Antibody variants against a bacterial HxlR family transcriptional regulator

A glutamate on a helix of the target, an HxlR family transcriptional regulator, sits where the heavy-chain loops of an antibody Fv converge. Every structure and binding effect described here comes from computation, and none has been measured.

Target: MAATNAGRTAFAASLDHLIELGVVEKNPGHGHPLRPEFRLTEQGVVIGQIAHRIVSIVPSDQEFALLRRSWTVPVLALTGAPQRFSDLRMKLLPITDRALSGTLQKLEHQDWIRREVITTARTPFPVYNAINRGQDIARVINGP

Starting antibody: VH: EVTLKESGPALVKPTQTLTLTCTFSGFSLQQQNMRRGWIRQPPGKALEWLANIFNNDTKEYNPSLKNRLTISKDTSKNQVVLTMTNMDPVDTATYYCARLRFGIILVWGQGTMVTVSS VL: DIQMTQSPSSLSASVGDRVTITCLASEDIDRNLAWYQQKPGKAPKLLIYAASNLASGVPSRFSGSGSGTDYTLTISSLQPEDFATYYCQQYFSSSVTFGGGTKVEIK

In silico complex, binder last:
Amino acid sequence: MAATNAGRTAFAASLDHLIELGVVEKNPGHGHPLRPEFRLTEQGVVIGQIAHRIVSIVPSDQEFALLRRSWTVPVLALTGAPQRFSDLRMKLLPITDRALSGTLQKLEHQDWIRREVITTARTPFPVYNAINRGQDIARVINGP
Amino acid sequence: EVTLKESGPALVKPTQTLTLTCTFSGFSLQQQNMRRGWIRQPPGKALEWLANIFNNDTKEYNPSLKNRLTISKDTSKNQVVLTMTNMDPVDTATYYCARLRFGIILVWGQGTMVTVSS
Amino acid sequence: DIQMTQSPSSLSASVGDRVTITCLASEDIDRNLAWYQQKPGKAPKLLIYAASNLASGVPSRFSGSGSGTDYTLTISSLQPEDFATYYCQQYFSSSVTFGGGTKVEIK
Repeated sequence: MAATNAGRTAFAASLDHLIELGVVEKNPGHGHPLRPEFRLTEQGVVIGQIAHRIVSIVPSDQEFALLRRSWTVPVLALTGAPQRFSDLRMKLLPITDRALSGTLQKLEHQDWIRREVITTARTPFPVYNAINRGQDIARVINGP
Repeated sequence: EVTLKESGPALVKPTQTLTLTCTFSGFSLQQQNMRRGWIRQPPGKALEWLANIFNNDTKEYNPSLKNRLTISKDTSKNQVVLTMTNMDPVDTATYYCARLRFGIILVWGQGTMVTVSS
Repeated sequence: DIQMTQSPSSLSASVGDRVTITCLASEDIDRNLAWYQQKPGKAPKLLIYAASNLASGVPSRFSGSGSGTDYTLTISSLQPEDFATYYCQQYFSSSVTFGGGTKVEIK
């Protein structure tokens, strides 16, 4: 990570949230020699690969500043598929409505997420879905 | 409701290895990937985070102590174990296990006082 | 590491007083701040998270505020059970850190 040390630790904290969300469920220890000393590298390798790829597709300091915000990465990961505000809130508890709403507004402003009203249901409701660079990030996190 | 209880020795001699066990009990509606960790508090001093372990066995350590710390879990016993090598009198503290979500410490154990002396 | 500077380190107050405790972070922590109460011989207990949200069961006389680097905990009318040590904690970074604590004592 080419950002400041403080930016790296904040971004690392956001990536840790992915584990708690169950998005990064597997530790890919397979395909490596049976030596126990590689367990430490296996545990860190998946997160480090995700971090490296996200940084490589977000080149500007301004865009990276958004990534270091606490909820940007978790919200993008979850919005790889359309999500209601209430779905996001429940999955990200104890996130506050202020923090979630602010994160979604910033991501919409950046064109990394799109808000769309679903009109085919009995009661119309908004959903959020990662787009553009946001979709690229979500795909890095969730896989193909 | 989740409860946490630390167990381990109250007295450790310098250079010995400390082993602490945290047992988690009770019913929880969360049923998901919360991180479990250890925090210590020397007498009259600030709280210091030591280590976390995630459900997928990812581990994080306080950088200033990482050469001395090992955290592990035993899912079948619902336990988390911390070992700390080469104990020194400055490591005298109350050691807490904890359950965290997104970095917030939601539940603290009662704590166990560990004294390191000859 | 993000340094958390808490002040005052101690204070004396009477029941009914308004008490304000401050916590200063060495960098913007984006309201990722929690407050804990610790009574003698007991483990800390979560009071506030996300700078201003009360944890379950916490009385409304407790409130939190702030943004950026500057945060406060306020007890609007101090009660006998509120004499304790209070700690702030940032969780903006993966290496969480705590303030030094504020001991609130009876005057």

Antibody residues are prefixed H: (heavy chain) or L: (light chain), and target residues have no prefix. Numbering is sequential along each chain. Each step is compared with the parent, the best design so far.

Step 1. H:Glu60, in CDR-H2, lies close to the target's Asp16. What is the effect of arginine in place of H:Glu60? Prediction: The substitution is beneficial and is carried forward. H:Arg60 forms a salt bridge with Asp16, and H:Arg35 gains a hydrogen bond to His17. Turning repulsion between carboxylates into attraction is the likely reason.

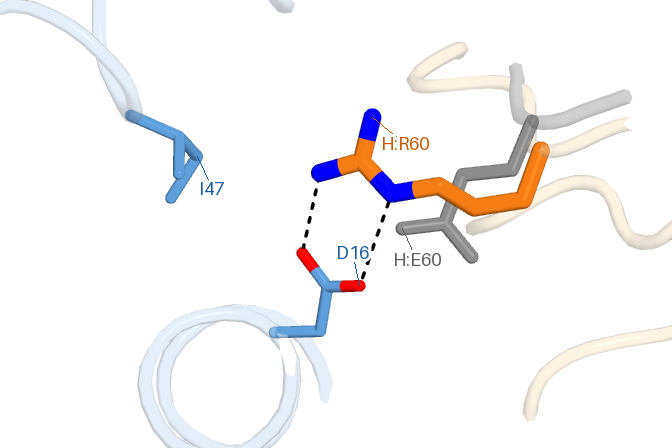
Arginine in place of H:Glu60 near Asp16 and Ile47, with the old side chain gray, the new one orange and target residues blue. Throughout, dashed lines are the polar contacts of just the one model drawn; the text counts only contacts that most of the models share.

Step 2. In CDR-L1, L:Asn32 hydrogen-bonds to Ser70 in a target loop. How does glutamine in place of L:Asn32 fare? Prediction: It is beneficial and joins the parent. L:Gln32 rests against Ser70, while L:Asp30 gains a hydrogen bond to that serine. The longer amide may let these neighbors fit the loop better.

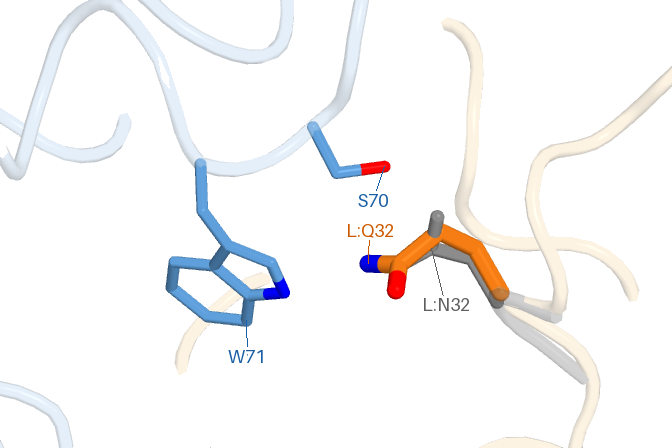
Glutamine in place of L:Asn32, with Ser70 and Trp71.

Step 3. L:Arg31, also in CDR-L1, lies against the like-charged Arg98. What follows from leucine in place of L:Arg31? Prediction: The effect is deleterious, so arginine stays. Leucine finds no stable contact with the target. Any relief of repulsion is perhaps outweighed by leaving a hydrophobic side chain without a partner.

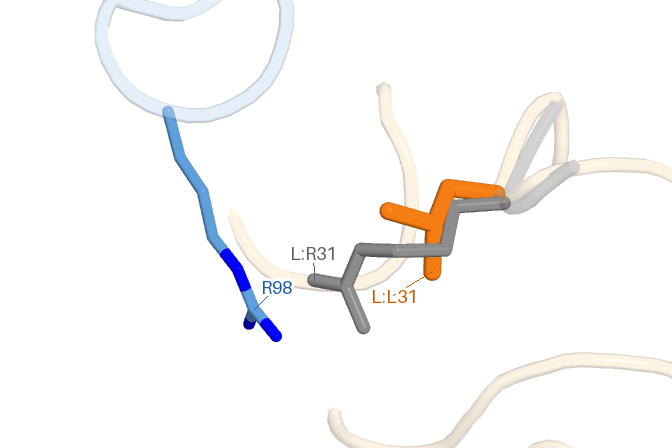
Leucine in place of L:Arg31, with Arg98.

Step 4. H:Ile104, in CDR-H3, only grazes Pro94 in a target loop. Does leucine in place of H:Ile104 matter? Prediction: The substitution is beneficial and is kept. Leucine packs against Pro94, and L:Gln32 reaches Trp71. Meanwhile, H:Phe102 leaves Pro94 and H:Arg101 loses a hydrogen bond to the Glu20 backbone. Branching farther from the main chain probably helps leucine fit the proline ring.

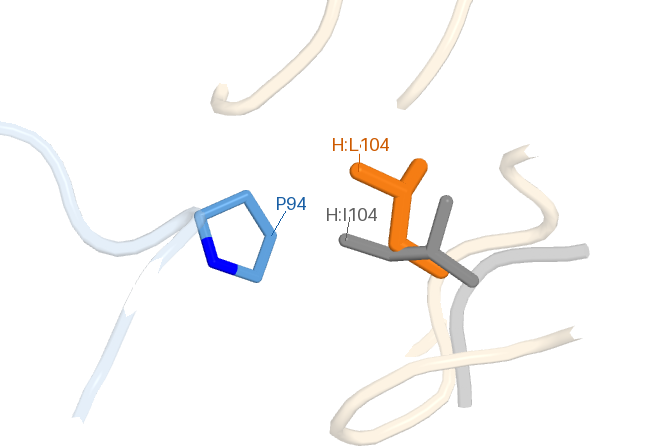
Leucine in place of H:Ile104, with Pro94.

Step 5. H:Leu104 now rests on Pro94. What about valine in place of H:Leu104? Prediction: Valine is strongly deleterious, and leucine remains. Valine still meets Pro94, H:Phe102 returns to that proline, and H:Arg35 gains a backbone hydrogen bond to Glu20, but L:Gln32 loses Trp71. These contacts hardly explain so large a drop. The position may disfavor the beta branching that valine shares with isoleucine.

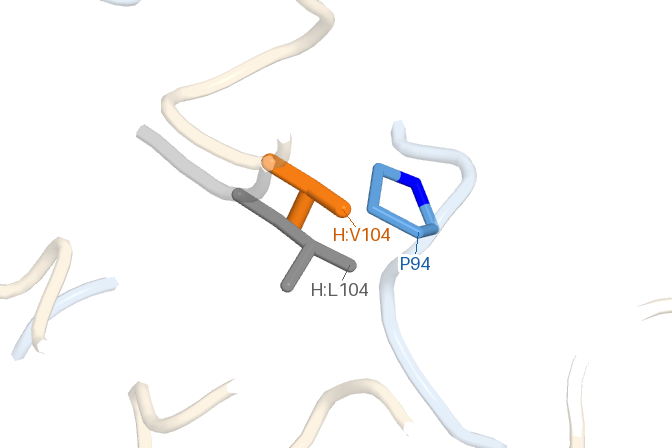
Valine in place of H:Leu104, with Pro94.

Step 6. H:Met34, in CDR-H1, makes only glancing contact with Glu20, the glutamate amid the heavy-chain loops. What does lysine in place of H:Met34 do? Prediction: The result is neutral, leaving the parent unchanged. Lysine's contact is just as marginal and no salt bridge forms, so its charge seems poorly placed to use Glu20.

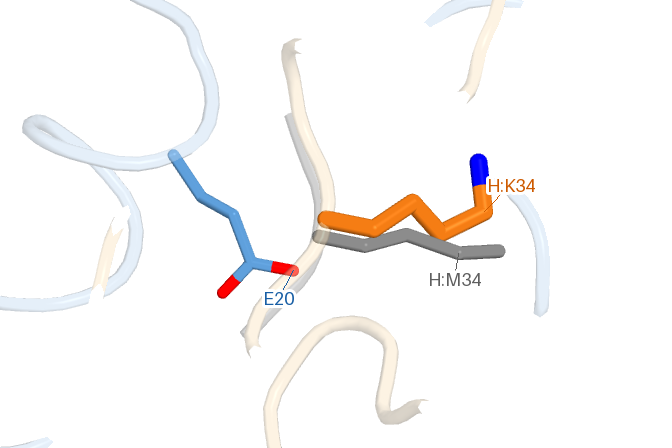
Lysine in place of H:Met34, with Glu20.

Step 7. L:Arg31 lies against Arg98, and the framework residue L:Tyr49 against Pro94. What comes of lysine in place of L:Arg31 together with arginine in place of L:Tyr49? Prediction: The pair is neutral and is not adopted. L:Lys31 has no lasting target contact, while L:Arg49 packs against Pro94 and hydrogen-bonds to its backbone. The effects could both be small, or they could cancel.

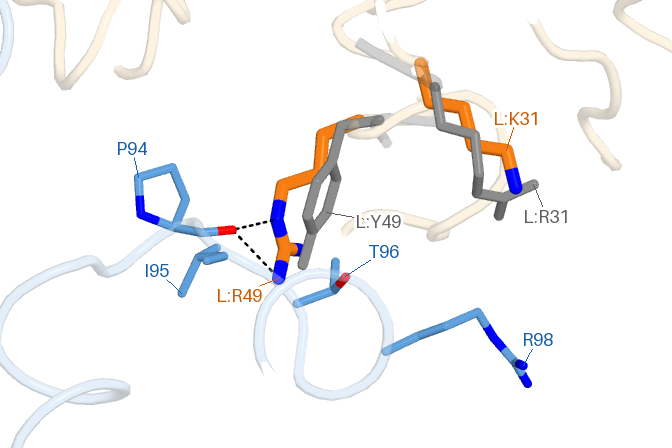
Arginine in place of L:Tyr49 and lysine in place of L:Arg31, with Pro94, Ile95, Thr96 and Arg98.

Step 8. H:Asn33, in CDR-H1, leans on Glu20. How does glycine in place of H:Asn33 compare? Prediction: It is neutral, and the parent keeps asparagine. Glycine makes a hydrogen bond between its backbone and that of Glu20, which may offset the lost side-chain packing.

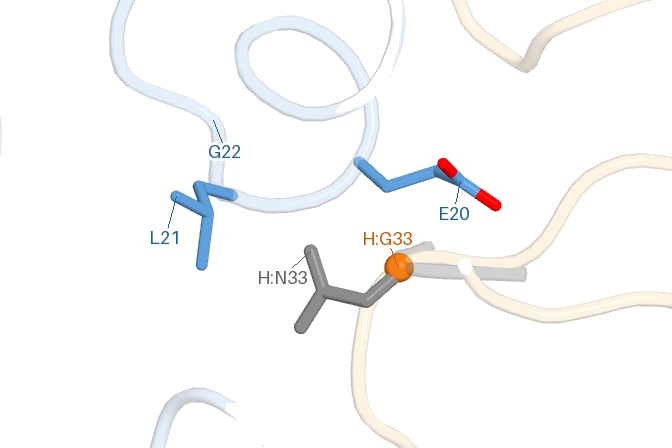
Glycine in place of H:Asn33, with Glu20, Leu21 and Gly22.

Step 9. H:Leu100, in CDR-H3, scarcely reaches Glu20. What happens with valine in place of H:Leu100? Prediction: This substitution is neutral and is set aside. Valine also only brushes Glu20, suggesting that neither side chain contributes much to the interface.

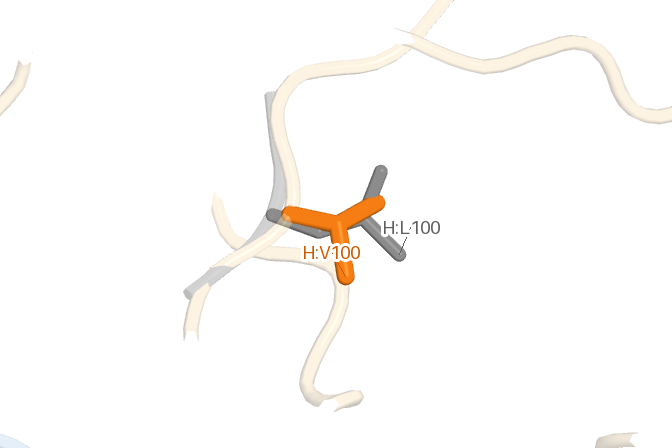
Valine in place of H:Leu100, with no target residue near enough to be drawn.

Step 10. L:Asp30, in CDR-L1, packs and forms a salt bridge with Arg69, and hydrogen-bonds to the backbone and side chain of Ser70. What is the effect of tyrosine in place of L:Asp30? Prediction: It is strongly deleterious, so the parent stands. The variant cannot be placed reliably on the target, leaving its contacts unknown. A bulky, uncharged ring probably cannot reproduce the carboxylate's polar network.

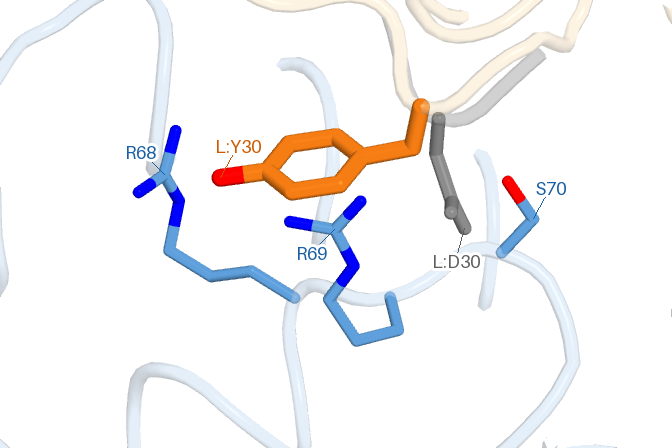
Tyrosine in place of L:Asp30, overlaid on the parent's pose, with Arg68, Arg69 and Ser70.

Step 11. In the same loop, L:Asp28 also forms a salt bridge with Arg69. How does glutamate in place of L:Asp28 fare alongside threonine in place of L:Asp30? Prediction: Together they are strongly deleterious, and neither is kept. The modelled complex is too uncertain to assign contacts. Losing the charge of L:Asp30 is a plausible cause, but the longer glutamate may contribute.

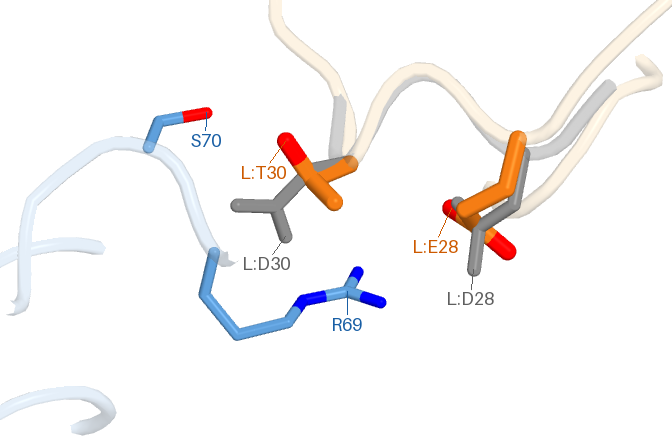
Threonine in place of L:Asp30 and glutamate in place of L:Asp28, overlaid on the parent's pose, with Arg69 and Ser70.

Step 12. H:Phe54, in CDR-H2, lies across Asp16, Ile19 and Glu20 on the target helix. What does asparagine in place of H:Phe54 do? Prediction: The change is deleterious, and phenylalanine stays. Asparagine touches only Ile19, and H:Arg35 loses its hydrogen bond to His17. A broad ring likely covers this helix face better than a small amide.

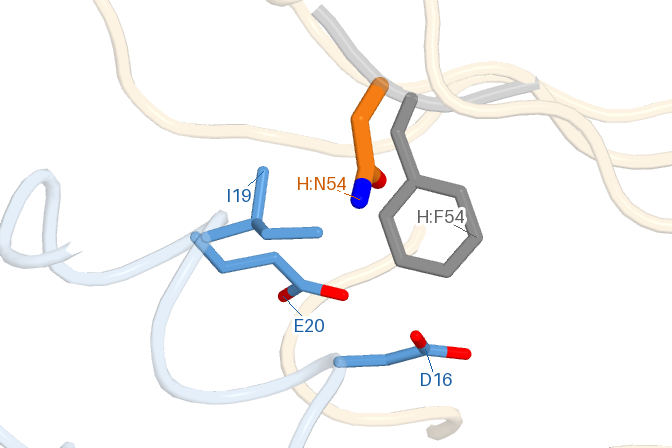
Asparagine in place of H:Phe54, with Asp16, Ile19 and Glu20.

Step 13. H:Arg60 pairs with Asp16, while H:Arg101, in CDR-H3, touches Pro94 and hydrogen-bonds to the backbone of Lys91 and Leu93. What follows from tyrosine in place of H:Arg60 plus leucine in place of H:Arg101? Prediction: The combination is strongly deleterious, so both arginines remain. No dependable binding pose emerges. Tyrosine cannot form a salt bridge, and leucine's side chain cannot donate hydrogen bonds, so either loss or both could be responsible.

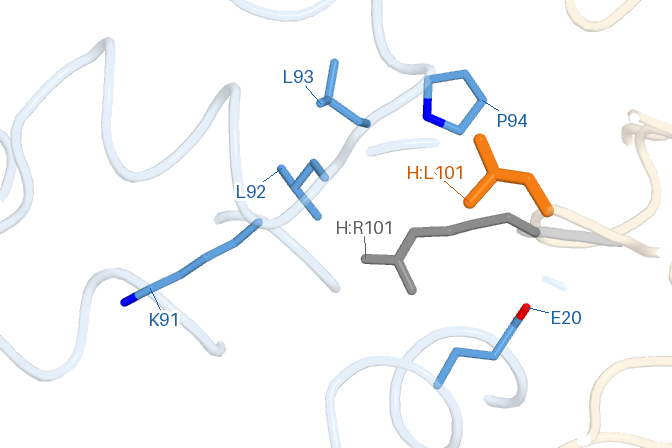
Leucine in place of H:Arg101, overlaid on the parent's pose, with Glu20, Lys91, Leu92, Leu93 and Pro94.

Step 14. H:Met34 skims Glu20, and L:Arg31 sits against Arg98. What comes of glycine in place of H:Met34 with asparagine in place of L:Arg31? Prediction: The pair is beneficial, and both are carried forward. H:Gly34 still hardly meets Glu20, and L:Asn31 has no persistent target contact. Elsewhere, H:Arg101 gains a salt bridge with Glu20, and H:Asn56 loses contact with Ile19. Glycine may let the heavy-chain loops adjust, and asparagine may remove repulsion while staying polar, but neither is tested alone.

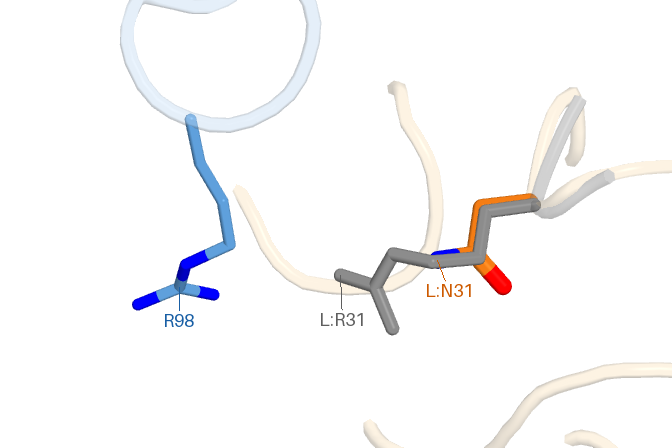
Asparagine in place of L:Arg31, with Arg98.

Step 15. L:Asp30 retains its salt bridge with Arg69 and hydrogen bonds to Ser70. How does histidine in place of L:Asp30 compare? Prediction: Histidine is strongly deleterious and is not kept. It only grazes Arg69 and makes no bonds to Ser70. L:Asp28 loses its salt bridge with Arg69 and L:Asn53 leaves Thr96, although H:Arg101 gains packing against Leu93. The small carboxylate appears to anchor this side of the interface.

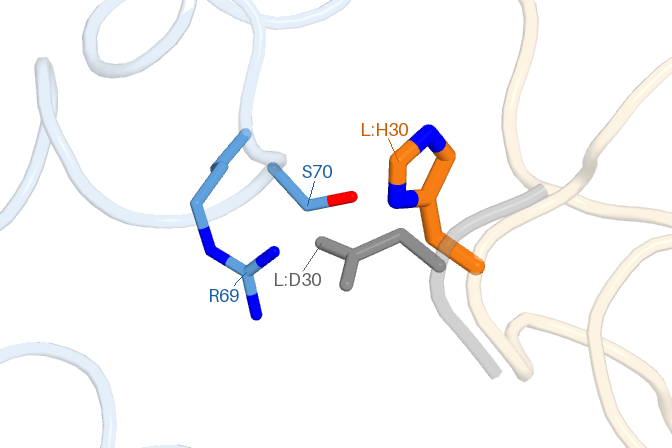
Histidine in place of L:Asp30, with Arg69 and Ser70.

The best design overall comes from step 14 and is predicted to be far better than the start. It carries H:Gly34, H:Arg60, H:Leu104, L:Asn31 and L:Gln32, and its interface is modelled with confidence.

Final antibody: VH: EVTLKESGPALVKPTQTLTLTCTFSGFSLQQQNGRRGWIRQPPGKALEWLANIFNNDTKRYNPSLKNRLTISKDTSKNQVVLTMTNMDPVDTATYYCARLRFGLILVWGQGTMVTVSS VL: DIQMTQSPSSLSASVGDRVTITCLASEDIDNQLAWYQQKPGKAPKLLIYAASNLASGVPSRFSGSGSGTDYTLTISSLQPEDFATYYCQQYFSSSVTFGGGTKVEIK

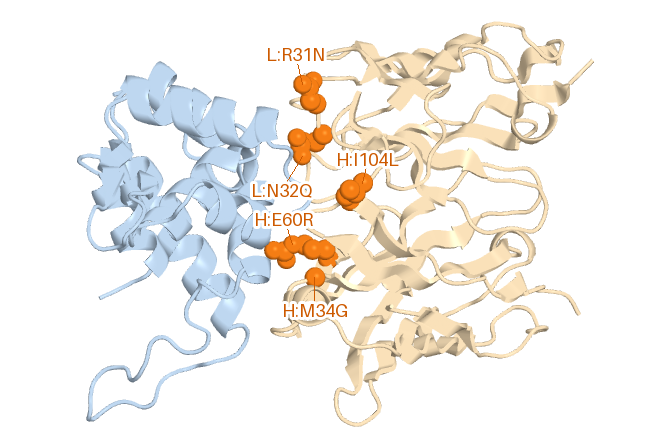
The whole final complex, with the target pale blue, the antibody pale orange and side chains that differ from the start as orange spheres.

Against the target's acidic helix face, the predictions favor positive charge and aromatic cover. H:Arg60 pairs with Asp16, H:Arg35 and H:Arg101 pair with Glu20, and H:Phe54 lies across Asp16, Ile19 and Glu20. H:Phe102 nestles among His17, Leu21, Trp71, Leu92 and Leu93, although no step tests it or H:Arg35.

At the target's loops, they favor aspartate at L:30 for Arg69 and Ser70, with L:Asp28 nearby, glutamine at L:32 against Ser70 and Trp71, and leucine at H:104 against Pro94. Positions H:33 and H:100 tolerate the smaller residues tried. The predictions argue against an acid facing Asp16, a small amide at H:54, beta branching at H:104, leucine at L:31, replacing L:Asp30, and removing H:Arg60 and H:Arg101 together.